# Fitting a minibinder to a lactococcin 972 family bacteriocin

The surface this binder covers is a patch of β-strands and adjoining loops, with aromatic side chains set among polar ones. It belongs to a lactococcin 972 family bacteriocin from Spongiactinospora rosea, and the 66-residue minibinder meets it with helices 2 and 3.

Target sequence: MITMAAVLVGVQTGPASAATYPVQLWMDKGSYNVGEYPYYSVTGPPYTPIYWSSTRDGSSTGEEDAYYGHRTDAHGNWTSFGGVWTSSHVGTWSKIAKLNGITATAYFSVC

Starting binder: MTFEEVADILKKSNLSDSEKEEVLKAFSTDVLTDMRLLGMPSPADMAEFFKNTRKAHRELFGADSQ

A model of the two together, with the target as the first chain:
């Protein structure tokens, strides 16, 4: 089975301070095993709050435009390593980053 | 400064695990910023960036972290 890491690199680049490029969500993998960490980044407009939404197996996880204080830096970048995947996270995921109402979606699985 | 140097400094520090994690996240963000200032990162550039971030994170908090 081909698991598409659906984060496509349609990166429009320019000086970070003048960024008009689209919001992008980059996952380091399209598939994870329990016990692994996700490594991921957002690129988008500078100094912008990031709101998160997610589904697992087609259903909301309860993460719906959630705000955890995450904000892009002066150059429009944000990077994280999330918490370790546990057995309760197994499933097929979508994760959505929203910045100024503009969304980017990544798809991945946890096995 | 490299991911390896940052991880080494953090290993030797008195910072809590969460503080070390936050420093590494901030450093990773700075590296991504430098990559974008040098031009458009390709998927291969992003893969290398994530590989280095993952390696540093494992070194700091993996089986050999002390």
């Amino acid at each position: 089975m081909i698991t598409m890491a659906a984060v496509l690199v349609g990166v429009q680049t320019g000086p970070a301070s003048a960024a008009t490029y689209p919001v992008q969500l980059w996952m380091d993998k399209g598939s994870y095993n329990v016990g692994e960490y996700p490594y991921y980044s957002v690129t988008g407009p500078p100094y912008t709050p990031i709101y998160w939404s997610s589904t697992r197996d087609g259903s909301s996880t309860g993460e719906e435009d959630a705000y955890y204080g995450h904000r892009t830096d002066a150059h429009g970048n944000w990077t994280s390593f999330g918490g370790v995947w546990t057995s309760s996270h197994v499933g097929t995921w979508s994760k959505i980053a929203k910045l100024n109402g503009i969304t980017a979606t990544a798809y991945f699985s946890v096995c | 400064m490299t991911f390896e140097e940052v991880a080494d400094i953090l290993k030797k520090s008195n910072l809590s695990d969460s503080e070390k994690e936050e420093v590494l996240k901030a450093f990773s963000t700075d590296v991504l910023t430098d990559m974008r200032l040098l031009g458009m990162p390709s998927p291969a550039d992003m893969a290398e960036f994530f590989k280095n971030t993952r390696k540093a994170h494992r070194e700091l908090f993996g089986a050999d972290s002390q």

All structures and outcomes here are computed, not measured, with each design judged at its predicted interface. Every swap is in the binder, and each variant is built on and compared with the best design so far.

## 1. F50→I

Problem: What does F50→I in helix 3 do?

Solution: It gives a predicted loss. F50 lies against target W26, M27, D28, Y39, Y40 and S41, and the isoleucine variant cannot be placed reliably. A smaller, branched side chain probably cannot cover this patch as the flat ring does.

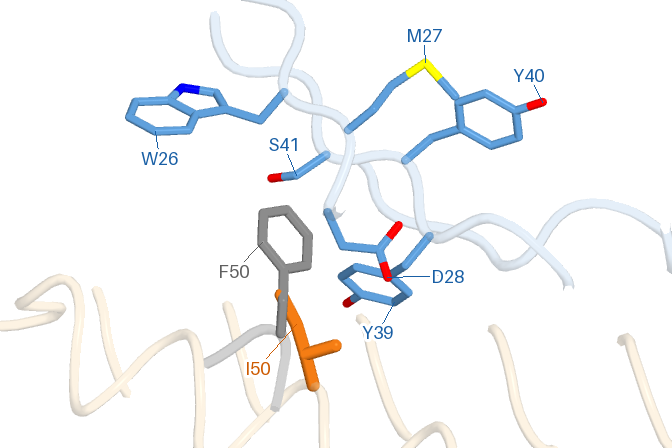
F50→I, with the old side chain in gray, the new one in orange, and target W26, M27, D28, Y39, Y40 and S41 in blue. Only one of the repeated predictions is pictured each time, with dashes for its possible hydrogen bonds; a bond that most other predictions lack is treated as absent in the text.

## 2. L24→D

Problem: How does L24→D in helix 2 fare?

Solution: The swap is expected to hurt. L24 rests against target F81, and with aspartate the binding geometry becomes uncertain. A short, charged side chain is likely a poor partner for that nonpolar ring.

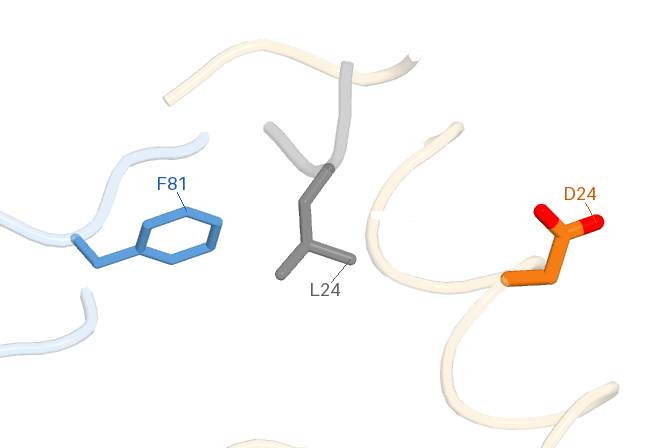
L24→D beside target F81, with the variant overlaid on the earlier design's pose.

## 3. T29→I

Problem: What follows from T29→I in helix 2?

Solution: It is predicted to be deleterious. T29 touches target D73 and N77 and hydrogen-bonds to the backbone of T79. Isoleucine keeps the branching but lacks the hydroxyl, which may be why no dependable arrangement emerges.

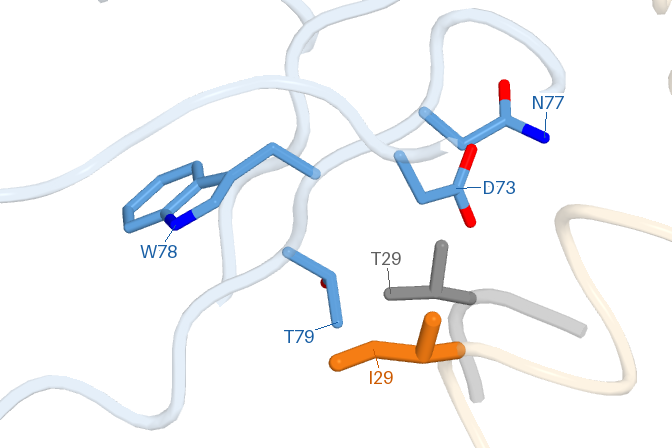
T29→I with target D73, N77, W78 and T79.

## 4. F50→W

Problem: What happens when F50→W enlarges the ring at this helix 3 position?

Solution: A loss is predicted, and the binder's placement is unclear. With isoleucine also unfavorable, the site around target W26 and Y39 seems to suit phenylalanine's particular size and shape.

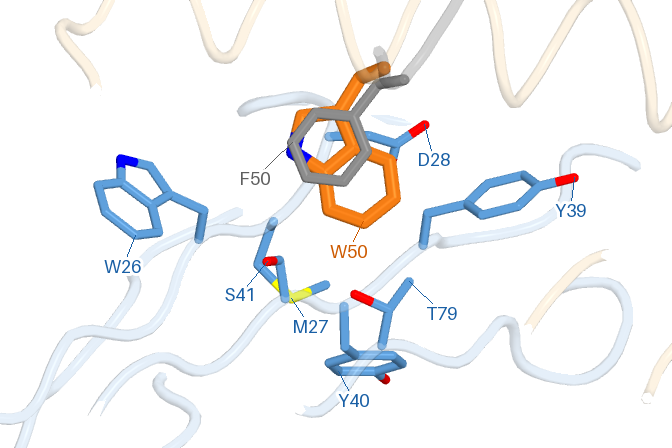
F50→W among target W26, M27, D28, Y39, Y40, S41 and T79.

## 5. R36→F and F50→E

Problem: How do R36→F in helix 2 and F50→E in helix 3 fare together?

Solution: The pair is expected to hurt. R36 contacts target T43 and hydrogen-bonds to N77 and the backbone of H75 and G76. A phenylalanine side chain cannot make those bonds, while glutamate puts a negative charge where F50 adjoins target D28. Either could matter, but the modelled complex is too uncertain to say.

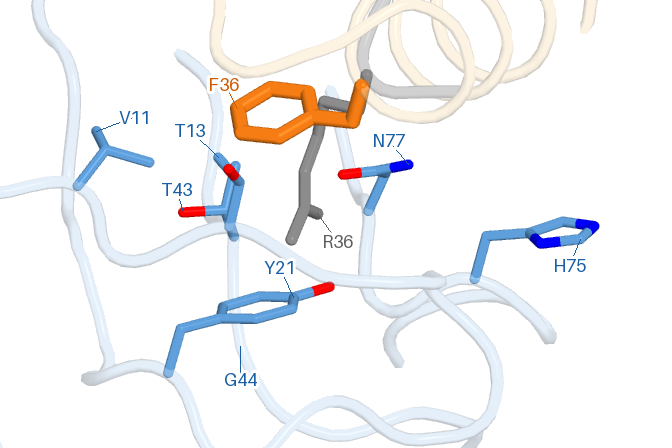
R36→F near target T43, G44, H75 and N77, with the variant superimposed on the earlier design's pose.

## 6. K25→Y

Problem: What is the effect of K25→Y in helix 2?

Solution: The result is a predicted loss. K25 lies along target S80 and F81, whereas the tyrosine variant finds no well-defined position. Lysine's flexible chain may follow this surface better than a rigid ring.

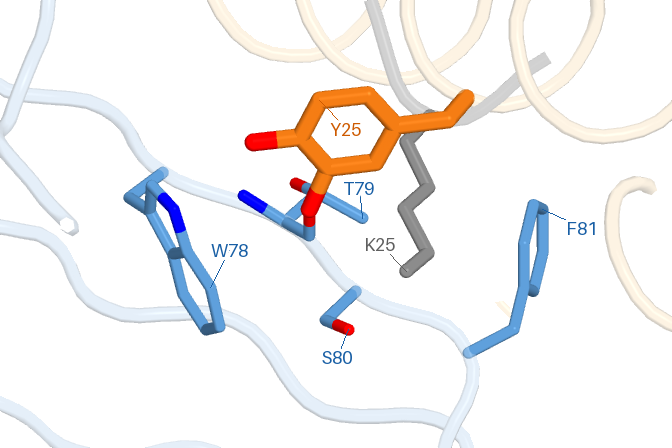
K25→Y with target W78, T79, S80 and F81.

## 7. S28→A

Problem: What does S28→A in helix 2 do?

Solution: It gives a predicted gain and is carried forward. Both serine and alanine sit against target T79, so the contacts alone do not explain it. Alanine favors helices and has no hydroxyl to bury, either of which could contribute.

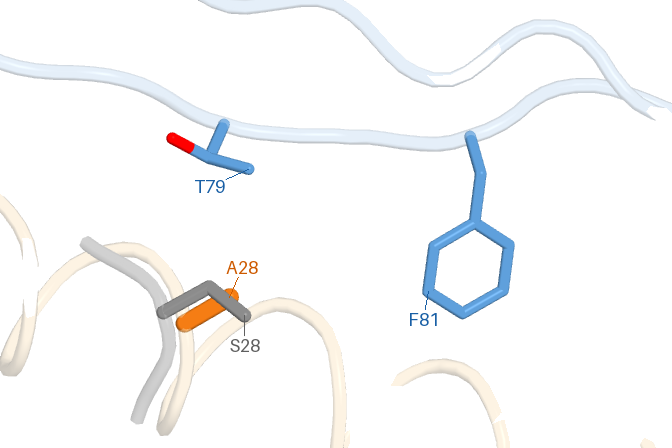
S28→A beside target T79 and F81.

## 8. L24→I and L37→W

Problem: What follows from L24→I and L37→W, both in helix 2?

Solution: A large loss is predicted. L24 meets target F81 and L37 only grazes target H75, but the variant's contacts cannot be trusted. Branching near the backbone at 24 or added bulk at 37 might disturb the fit, and neither is tested alone.

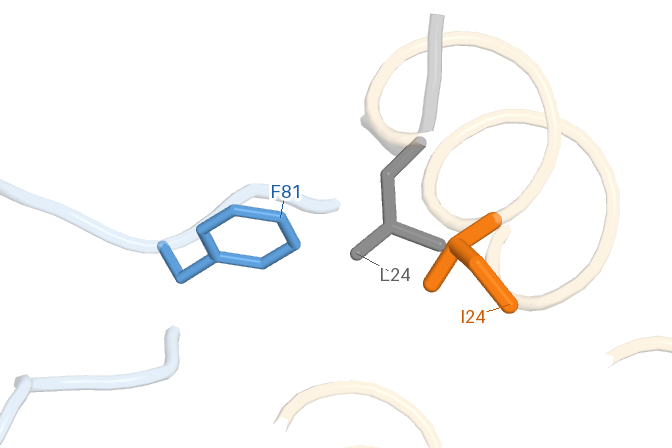
L24→I next to target F81.

## 9. L37→P and R54→Y

Problem: How does the design respond to L37→P in helix 2 with R54→Y in helix 3?

Solution: The combination is predicted to be strongly deleterious, leaving the binding mode unresolved. R54 forms a salt bridge with target D28 and leans on Y39. Tyrosine gives up the charge and proline tends to disrupt helices, so both swaps are plausible causes.

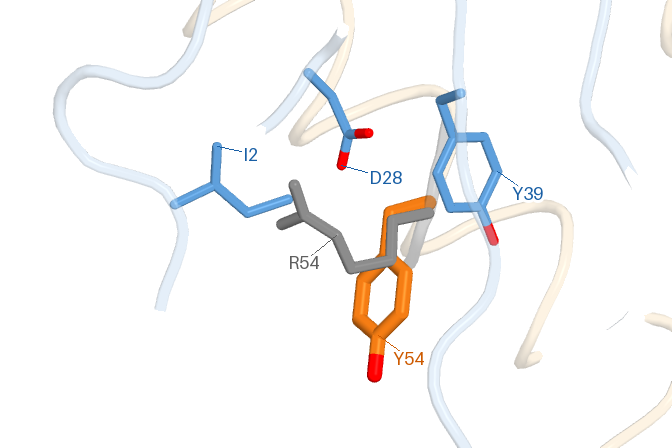
R54→Y with target I2, D28 and Y39.

## 10. E21→K

Problem: What does the charge reversal E21→K in helix 2 do?

Solution: It is expected to hurt. Lysine touches target F81 just as glutamate does, although binder T53 loses its contact with that ring. These changes offer no clear explanation.

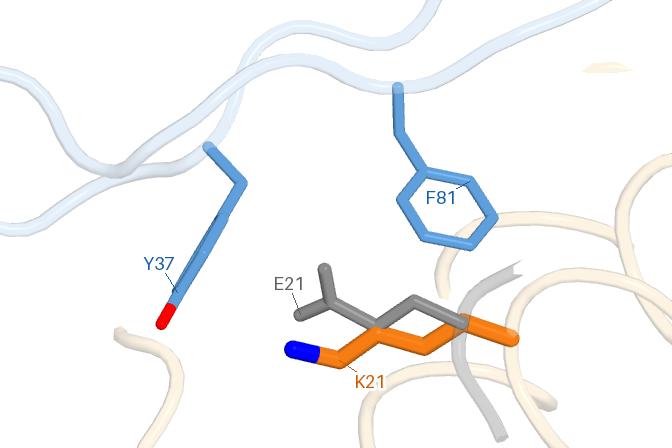
E21→K near target Y37 and F81.

## 11. E21→V and T29→A

Problem: What comes of pairing E21→V and T29→A in helix 2?

Solution: Together they give a predicted loss. V21 still meets target F81. A29 makes a backbone hydrogen bond to target N77, but lacks threonine's packing against D73 and N77 and its bond to the T79 backbone. That is a plausible cost, though the valine may share responsibility.

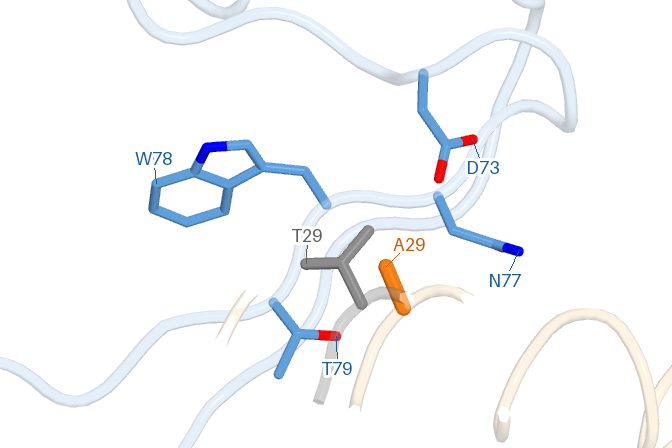
T29→A with target D73, N77, W78 and T79.

## 12. A28→Q

Problem: How does A28→Q in helix 2 fare?

Solution: It is expected to hurt badly. A28 sits against target T79, and with glutamine no trustworthy placement is found. Since alanine is favored over both serine and glutamine, this spot appears to suit a small, nonpolar side chain.

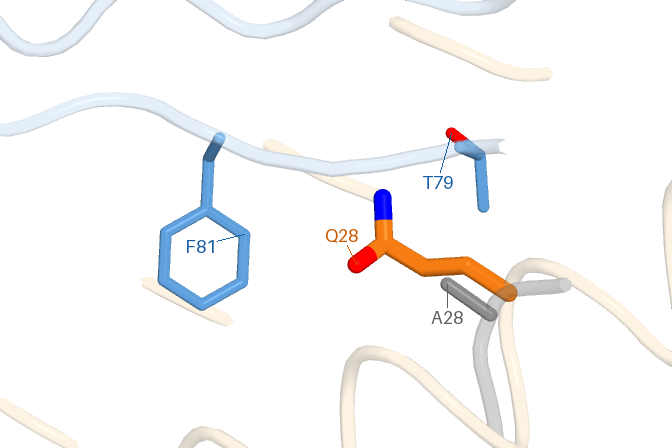
A28→Q beside target T79 and F81.

## 13. M46→W

Problem: What is the effect of M46→W in helix 3?

Solution: A large gain is predicted, and W46 joins A28 in the best design so far. Methionine reaches only target W26, while tryptophan also covers S41 and T43. Its broad ring probably fills more of the space over the strands. Binder T53 loses target F81 here too, suggesting that this contact is dispensable.

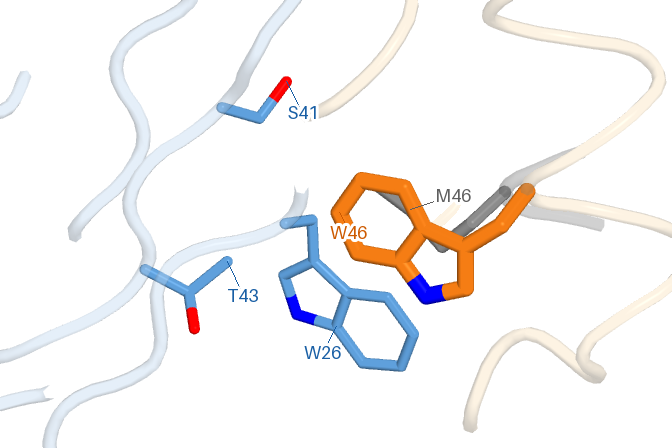
M46→W with target W26, S41 and T43.

## 14. E48→V and T53→I

Problem: What follows from E48→V and T53→I, both in helix 3?

Solution: The pair is predicted to be beneficial, and both swaps are kept. Position 48 has no consistent target contact before or after. I53, like threonine, rests on target Y39, and its nonpolar side chain may suit the ring better, although neither swap can be credited alone. The gain comes despite binder W46 losing target T43 and binder F50 losing target S41.

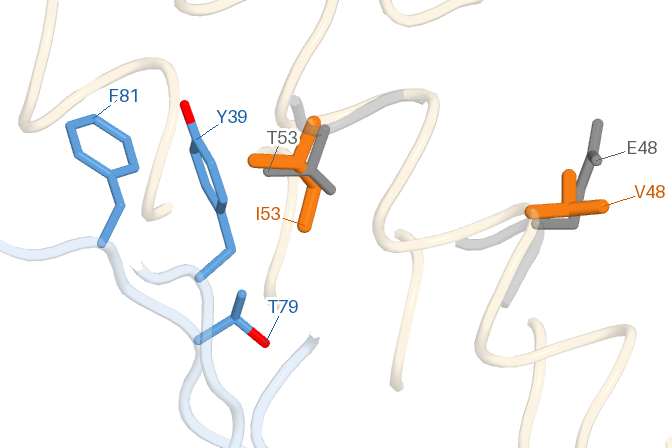
T53→I and E48→V, shown with target Y39, T79 and F81.

## 15. T29→Q

Problem: What does T29→Q in helix 2 do?

Solution: It brings a large predicted loss. Glutamine keeps the bond to the target's T79 backbone, hydrogen-bonds to D73, and touches N77 and W78. Elsewhere, binder R36 gains a bond to the target's H75 backbone, binder F50 and I53 pick up target S41 and F81 respectively, and binder D30 no longer sits near the like-charged target D73.

Against this, binder T33 loses its hydrogen bond to target D73, and binder F49 comes away from target T79. The longer side chain may displace its neighbors from more valuable interactions, though the contacts do not clearly account for so large an effect.

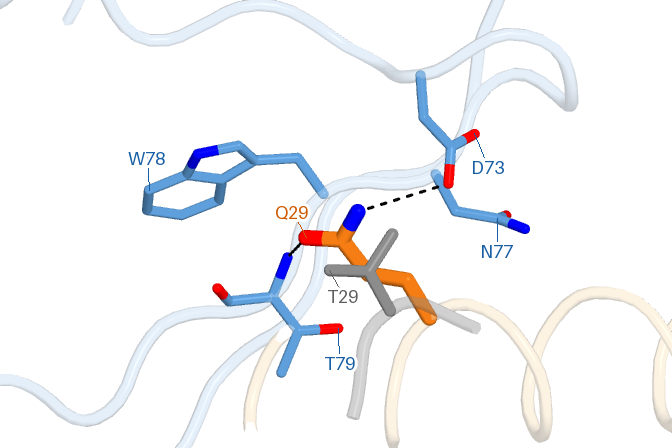
T29→Q with target D73, N77, W78 and T79.

## 16. D34→T and A47→D

Problem: How do D34→T in helix 2 and A47→D in helix 3 fare?

Solution: They are predicted to be neutral and are not kept. Neither position engages the target consistently before or after, which probably explains the lack of change.

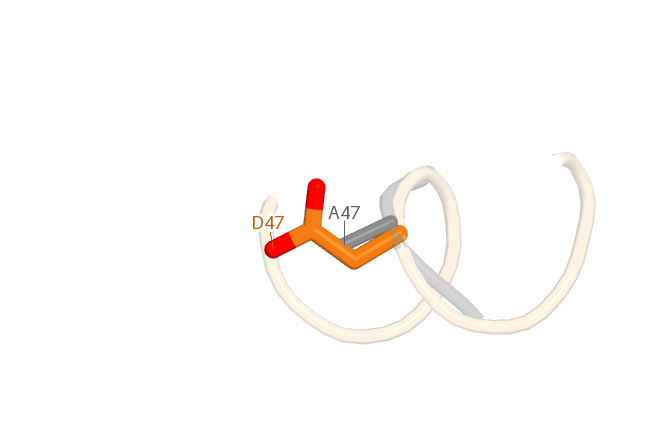
A47→D, with no target residue near enough to be drawn.

## The resulting design

The best design overall is variant 14, which carries S28→A, M46→W, E48→V and T53→I. It shows a large predicted gain over the start, and its interface is modelled with confidence.

Final binder: MTFEEVADILKKSNLSDSEKEEVLKAFATDVLTDMRLLGMPSPADWAVFFKNIRKAHRELFGADSQ

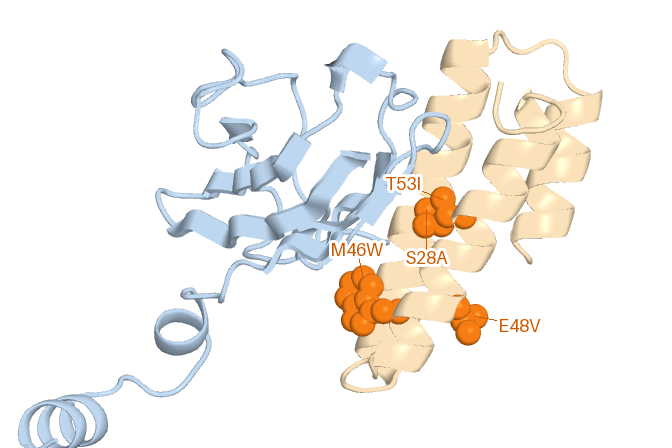
The whole final complex, with the target in pale blue, the binder in pale orange, and side chains that differ from the start as orange spheres.

## What this target wants from a binder

On helix 3, the predictions favor well-fitted aromatic side chains: tryptophan at 46 over target W26 and S41, and phenylalanine at 50 against target W26 and Y39. Isoleucine at 53 is favored in combination with valine at 48. Binder R54 supplies a salt bridge to target D28, and binder H57, never varied, meets target Y37, Y39 and F81.

On helix 2, they favor keeping E21, L24 and K25 around target F81, with a small alanine at 28 against target T79. Threonine at 29 is preferred to every replacement tried. Together with binder T33 and R36, it provides hydrogen bonds along the target's stretch from D73 to T79.

The predictions argue against resizing F50, lengthening the side chain at 28 or 29, removing the hydroxyl at 29, and introducing lysine at 21, aspartate at 24 or tyrosine at 25. Swaps at 36, 37 and 54 appear only in unfavorable pairs, so they call for caution, though their separate costs are unknown.